User: The target is a bacterial acyltransferase, possibly just one domain of it, and the binder is a nanobody.

Target: MDVKGIITYKAFYYYCNFSAYFYSVYTYIYCYFKGISIGNSNKFFGLPTIVRHPDSIISIASKCRFRSDNDSNLIGVSRKCILSTHKKYSKIIIGDNCGFSGTSIGCLIEIVIENNVIFGANTLVTDFDWHNLNPNMRSYPVETGKAVYIEENVFVGYGSIILKGVKIGKNSVIGANSVVTSDIPPNCIAAGNPCKVLSFFK

Starting nanobody: EVQLVESGGGLVQAGGSLRLSCAASGSPLSIFAPRWYRQAPGKQRELVASIYSRDITDYVDSVKGRFTISRDNAENTLYLQMNSLKPEDTAVYYCWDPSWGDPTNNYWGQGTQVTVSS

Backbone model:
Amino acid sequence: MDVKGIITYKAFYYYCNFSAYFYSVYTYIYCYFKGISIGNSNKFFGLPTIVRHPDSIISIASKCRFRSDNDSNLIGVSRKCILSTHKKYSKIIIGDNCGFSGTSIGCLIEIVIENNVIFGANTLVTDFDWHNLNPNMRSYPVETGKAVYIEENVFVGYGSIILKGVKIGKNSVIGANSVVTSDIPPNCIAAGNPCKVLSFFK
Amino acid sequence: EVQLVESGGGLVQAGGSLRLSCAASGSPLSIFAPRWYRQAPGKQRELVASIYSRDITDYVDSVKGRFTISRDNAENTLYLQMNSLKPEDTAVYYCWDPSWGDPTNNYWGQGTQVTVSS
Repeated sequence: MDVKGIITYKAFYYYCNFSAYFYSVYTYIYCYFKGISIGNSNKFFGLPTIVRHPDSIISIASKCRFRSDNDSNLIGVSRKCILSTHKKYSKIIIGDNCGFSGTSIGCLIEIVIENNVIFGANTLVTDFDWHNLNPNMRSYPVETGKAVYIEENVFVGYGSIILKGVKIGKNSVIGANSVVTSDIPPNCIAAGNPCKVLSFFK
Repeated sequence: EVQLVESGGGLVQAGGSLRLSCAASGSPLSIFAPRWYRQAPGKQRELVASIYSRDITDYVDSVKGRFTISRDNAENTLYLQMNSLKPEDTAVYYCWDPSWGDPTNNYWGQGTQVTVSS
């Protein structure tokens, strides 16, 4: 029996859960004052950054896990979770039982994440270009984008990027370090840059 | 492919009510942000109402308090209850779901005509 391993491993998990209680209480109060809709039983490991544009919606359902501290996911988290809306009427809608680890969601139009979606560490979802693609307009705000929809039971691998206008079909898996620029059908494994279907589940 | 059947339109006097329905034929709907659009003659199609998970709803300002979007998951049916109808609500009403494509494309069904007389 490895007494050192048992004690130190358990101590790490007790610390994480204990600290998550306080981070979660703080984050619920923070969401209330920022006008962020949040359901029950969400748990926060470290403090996310959540910035809601006036007259936009950020809605988090129930039983989600947000891992923002560097040691909150042992695969390695290099940044806080960030949820941001950038325009009047933009919407971030997150379903039940989703998981995020250093995930950034930057929304100008609409990003809908259905139930049971898991994001690997250091992932990005955005529905717009953060700077103008026209060099002569580079410093001017981007006013257009294309909505992103991620269906239920999707898994987005570590470091992957979901770009504007993408729909990811239910049950699909996005391999690590992928750049998704076009729709992914349901029930498949896709990977790469640009992300392409590799195989389908039975 | 899934065909959308909008129904429940008709001719009604101002102040009246109609209930629109949208059902898929041929296949179950895969719906996670279904919505209603409308297009008046000579106008661009506009978003009217959306419903999201956990019954979060959103409406264009001109219909807030008068229209109610709802869904019946058991029936895979989207509804729009329209109360206190006004002549400016006269349009063809369409349902749409993000799983069916980009709303800027021509993937629309026939819709259902709503005509509100003054």

What is the site like?

Model: Its strands carry hydrophobic I93, V112 and Y149 beside charged K91 and E110, with D96, E114 and K167 in loops. Every structure here, and every gain, loss or neutral effect, is computed rather than measured.

Numbering is sequential along each chain, with no antibody scheme. Mutations are in the nanobody, and their contact partners belong to the target. Each mutant is built on and compared with the reference, the best design so far.

User: The start has no reliable pose, so its contacts are unknown. What does A33K+P98D do, in CDR1 and CDR3?

Model: The calculation disfavors it. The pose remains uncertain, so contacts offer no explanation.

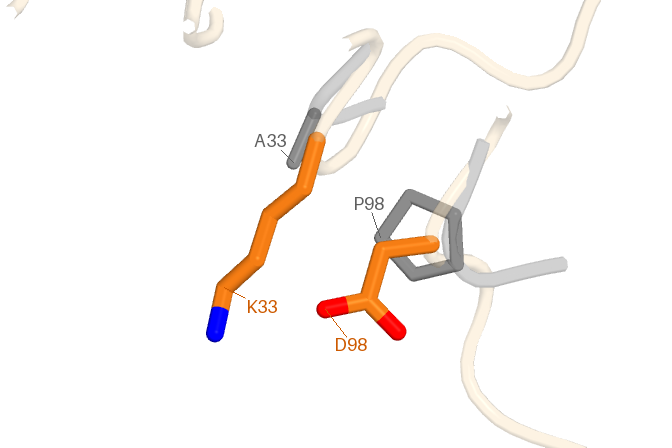
A33K+P98D, with no target residue near enough to draw; close-ups show old side chains gray, new ones orange and target residues blue. Each close-up shows one of several predicted models, with close polar atoms joined by dashes; the text follows the consensus of the predictions, so the two can differ.

User: And R35K+S53Y, in CDR1 and CDR2?

Model: A predicted gain, and the new reference. A confident pose emerges: K35 forms a salt bridge with E110, while Y53 lies against A61, G95 and D96 and hydrogen-bonds to D96. Either mutation, or both, could anchor it.

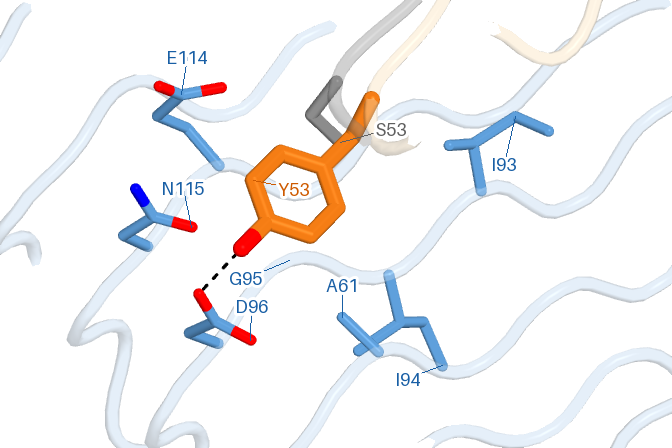
S53Y with target A61, G95 and D96.

User: G101 in CDR3 grazes K167. What about G101F?

Model: It is predicted to be tolerated, leaving the reference unchanged. Nanobody R54 gains a hydrogen bond to S37, but the new ring also only grazes K167, apparently adding little.

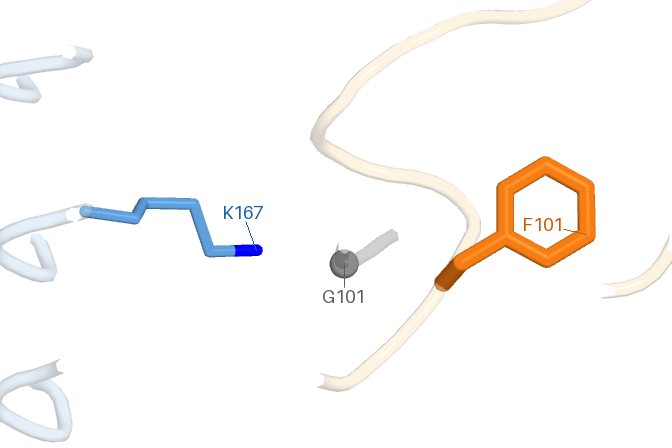
G101F with target K167.

User: K35A+Y53F alters the residues that bond to E110 and D96. What follows?

Model: A large predicted loss, with no reliable pose. Both the charge and the hydroxyl are gone, so their shares cannot be separated.

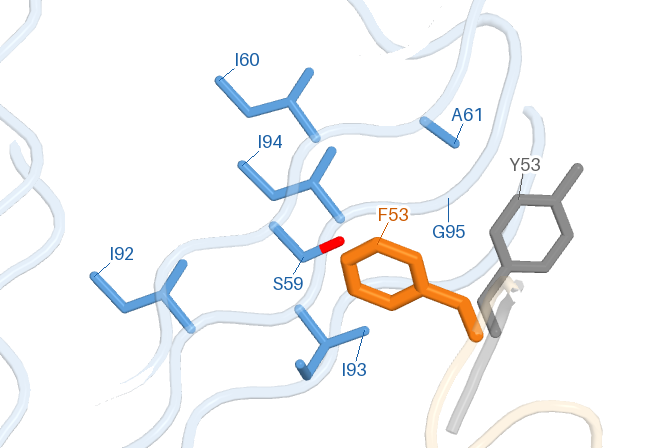
Y53F with target A61, I93 and G95.

User: What about Y53S+P98L? Y53 bonds to D96, and P98 rests on Y149.

Model: The calculation strongly disfavors it, and the pose becomes uncertain. Serine cannot cover tyrosine's surface, though leucine may contribute to the loss.

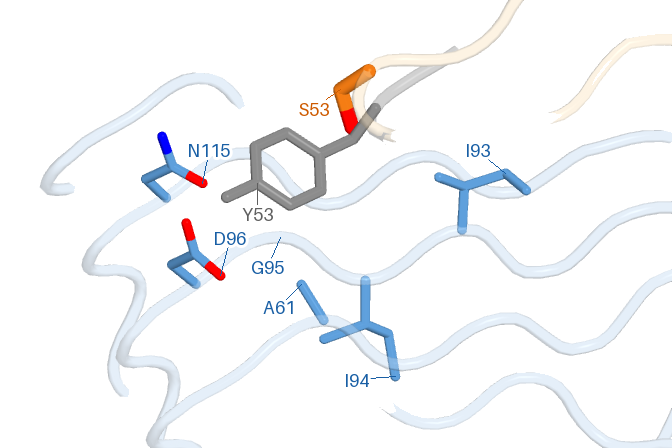
Y53S with target A61, G95 and D96.

User: D102 in CDR3 has no consistent partner. How does D102Y fare?

Model: It is predicted to strengthen binding and becomes the reference. Y102 rests on P185, nanobody R54 hydrogen-bonds to S37 and S59, and the nanobody's G101 backbone bonds to K167. Aromatic rings pack well against proline, and removing an acid near target D183 may also help.

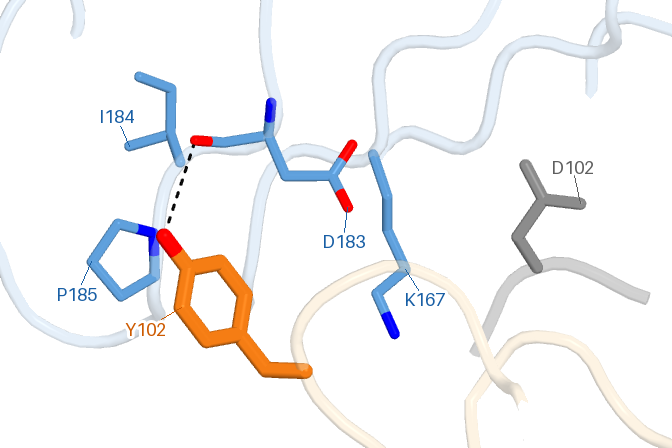
D102Y with target K167, D183, I184 and P185.

User: K35 pairs with E110, and Y102 sits on P185. What does K35R+Y102T do?

Model: It is predicted to be damaging. R35 keeps the salt bridge, but T102 only brushes K167 and D183, and nanobody T104 loses its backbone hydrogen bond to D183. That suggests position 102 is responsible, without isolating it.

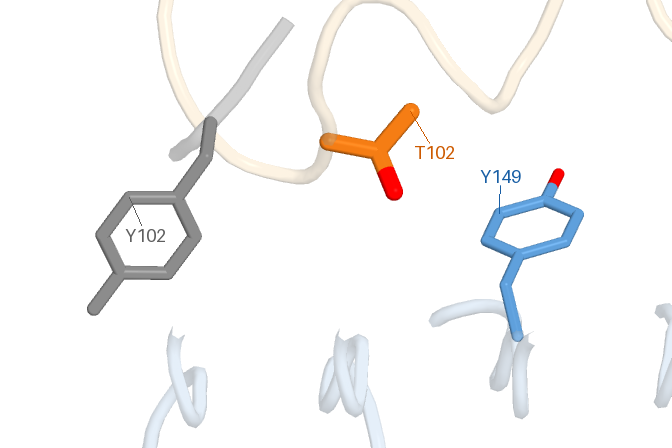
Y102T with target Y149.

User: S30 in CDR1 skims E114; Y52 in CDR2 covers K91, I93 and E110 and hydrogen-bonds to E110. And S30T+Y52M?

Model: Predicted binding weakens sharply, and no dependable pose remains. Methionine lacks both the flat ring and the hydroxyl, making it the likelier cause.

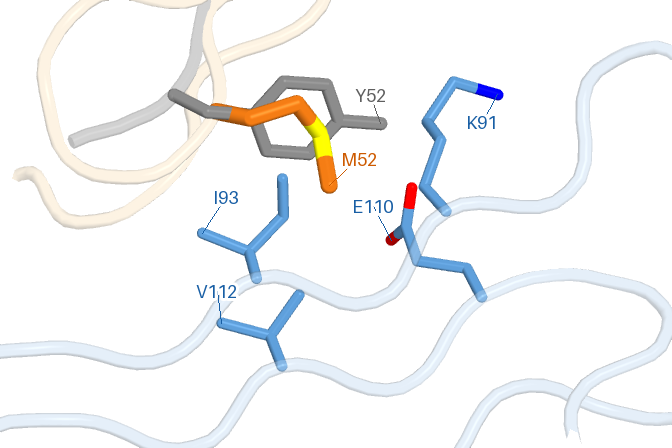
Y52M with target K91, I93, E110 and V112.

User: Y52D+Y53G replaces the tyrosines bonded to E110 and D96. What happens?

Model: The predicted loss is large, again without a reliable pose. Both rings disappear, and aspartate could repel E110.

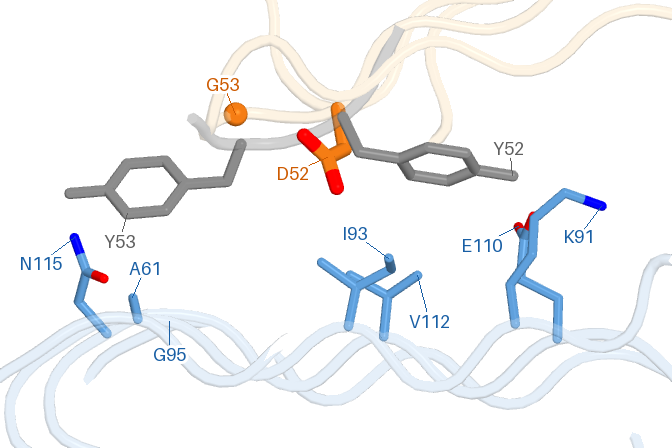
Y52D+Y53G with target A61, K91, I93 and E110.

User: What of Y53K+P98L? Y53 meets A61, G95 and D96; P98 touches Y149, its backbone now bonded to K167.

Model: It is heavily disfavored by the calculation. K53 forms a salt bridge with E114 instead, L98 contacts Y149 and K167, and the backbone bonds from nanobody 98 and 101 to K167 disappear. The new ion pair apparently cannot compensate.

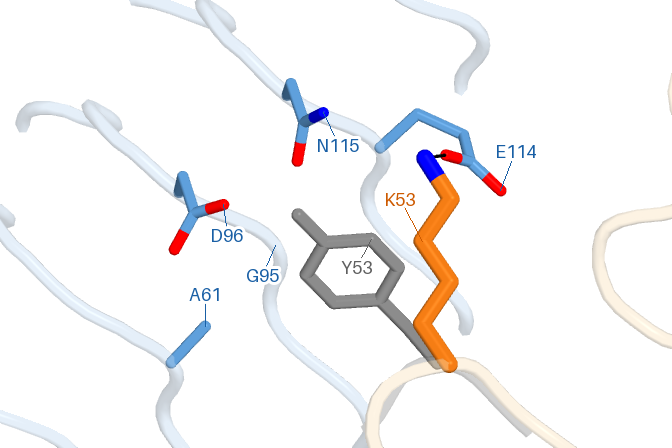
Y53K with target A61, D96 and E114.

User: D58 in CDR2 touches target I57 and forms a salt bridge with K91; W100 in CDR3 has no lasting contact. What about D58S+W100R?

Model: The calculation favors it, making it the reference. S58 hydrogen-bonds to K91, and R100 brushes K167. The salt bridge seems dispensable, but these contacts do not explain the gain.

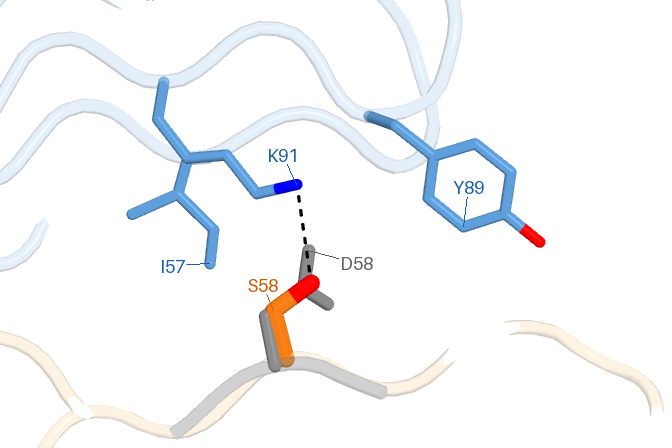
D58S with target I57, Y89 and K91.

User: S58 bonds to K91; Y102 now bonds to E151 and touches K167, G169 and P186. How does S58W+Y102L compare?

Model: It is predicted to be neutral, so the reference stays. W58 lies against target I57, Y89 and K91, and L102 shifts to K146, A147 and G165. Nanobody G101 and T104 lose backbone bonds, which the new packing may offset.

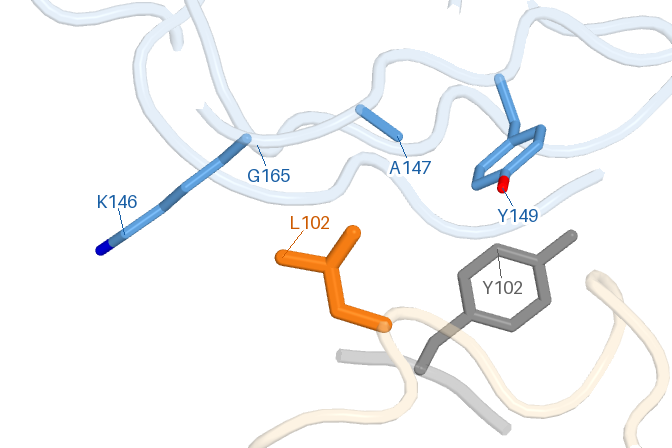
Y102L with target K146, A147, Y149 and G165.

User: T57 in CDR2 grazes target I57, while P98 contacts Y149 and K167. And T57I+P98N?

Model: This is predicted to be advantageous and is carried forward. The new isoleucine remains peripheral, whereas N98 keeps proline's contacts and adds a hydrogen bond to E114. That bond is a plausible cause, though neither mutation appears alone.

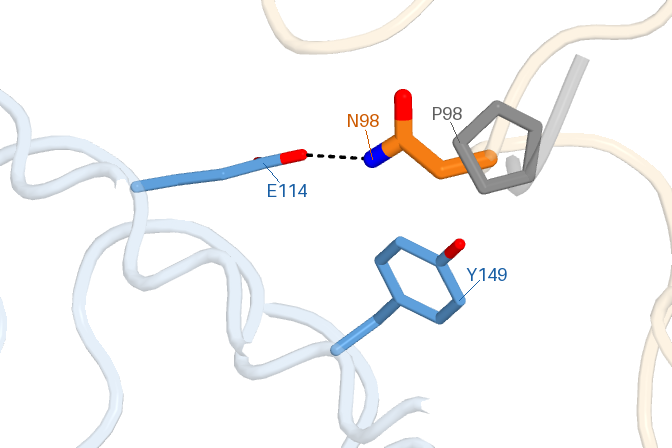
P98N with target E114 and Y149.

User: Y59 in CDR2 skims Y89, and Y102 now covers D183, I184, P185 and P186. What does Y59K+Y102E do?

Model: It brings a large predicted loss. K59 still skims Y89, but E102 keeps none of that packing, making only a backbone bond to K167. Nanobody R54 and N98 lose side-chain hydrogen bonds too. Glutamate probably suits this acidic, proline-rich loop poorly.

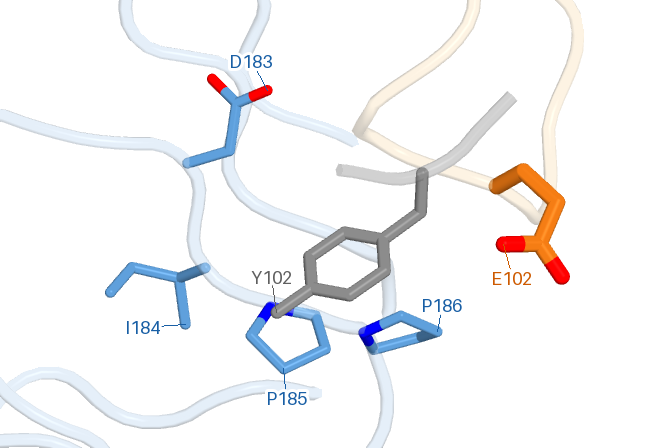
Y102E with target D183, I184, P185 and P186.

User: F32 in CDR1 nestles against G95, V112, E114 and N115; S99 in CDR3 brushes E151 and K167. What about F32D+S99T?

Model: It is predicted to be severely damaging. D32 touches Y149 and pairs with K167, but sits near the like charges of E114 and E151. T99 makes a backbone bond to K167, while nanobody W96 leaves Y149. Repulsion and lost aromatic packing probably outweigh the new bonds.

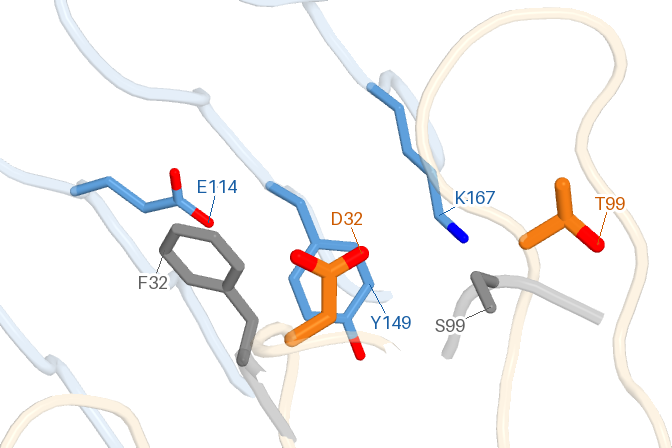
F32D+S99T with target E114, Y149 and K167.

User: Y53 still lies on A61, G95 and D96, bonding to D96. What does Y53R do?

Model: Binding is predicted to weaken greatly. R53 hydrogen-bonds to S59 instead, nanobody R54 loses its bonds to S37 and S59, and nanobody F32 leaves N115. This single mutation suggests that tyrosine's fit matters more than a positive charge near D96.

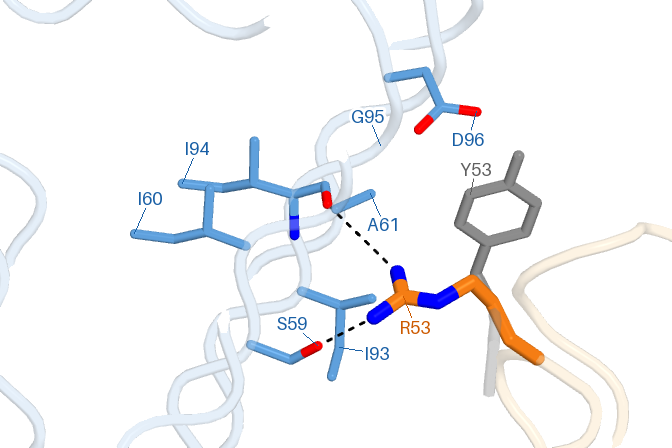
Y53R with target S59, A61, G95 and D96.

User: Which design is best overall?

Model: The one carrying R35K+S53Y+T57I+D58S+P98N+W100R+D102Y. The calculation favors it far above the start and gives it a confident interface.

Its sequence: EVQLVESGGGLVQAGGSLRLSCAASGSPLSIFAPKWYRQAPGKQRELVASIYYRDIISYVDSVKGRFTISRDNAENTLYLQMNSLKPEDTAVYYCWDNSRGYPTNNYWGQGTQVTVSS

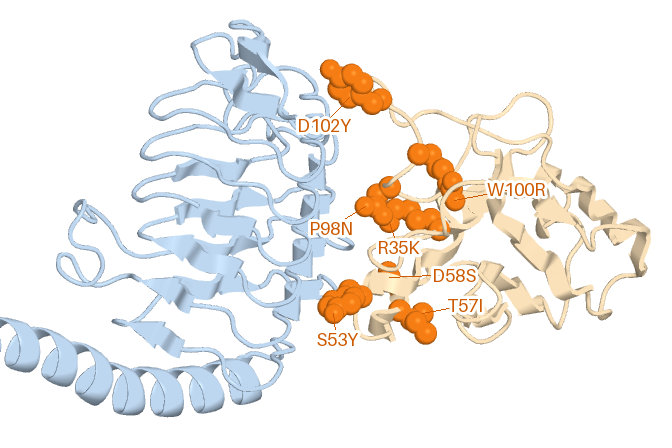
The final complex, with the target pale blue, the nanobody pale orange and side chains differing from the start as orange spheres.

User: What does this target want from a binder?

Model: The predictions favor aromatic packing supported by polar bonds. Nanobody Y52 covers K91 and I93 while bonding to E110, and Y53 covers A61 and G95 while bonding to D96. F32 lies against V112, and W96 against Y149. Position 102 favors tyrosine by P185, although leucine is tolerated alongside S58W.

Around these, the favored design has a positive side chain at nanobody 35 for E110, a neutral amide at 98 for E114, and CDR3 backbone bonds to K167. Its R54 bonds to S37 and S59, S58 to K91, and framework D61 to K88 and Y89.

The predictions argue against replacing nanobody Y52 or Y53, and against acids at 32, 52 or 102. Most of that evidence comes from paired mutations; only the preferences for tyrosine over arginine at 53 and over aspartate at 102 are isolated.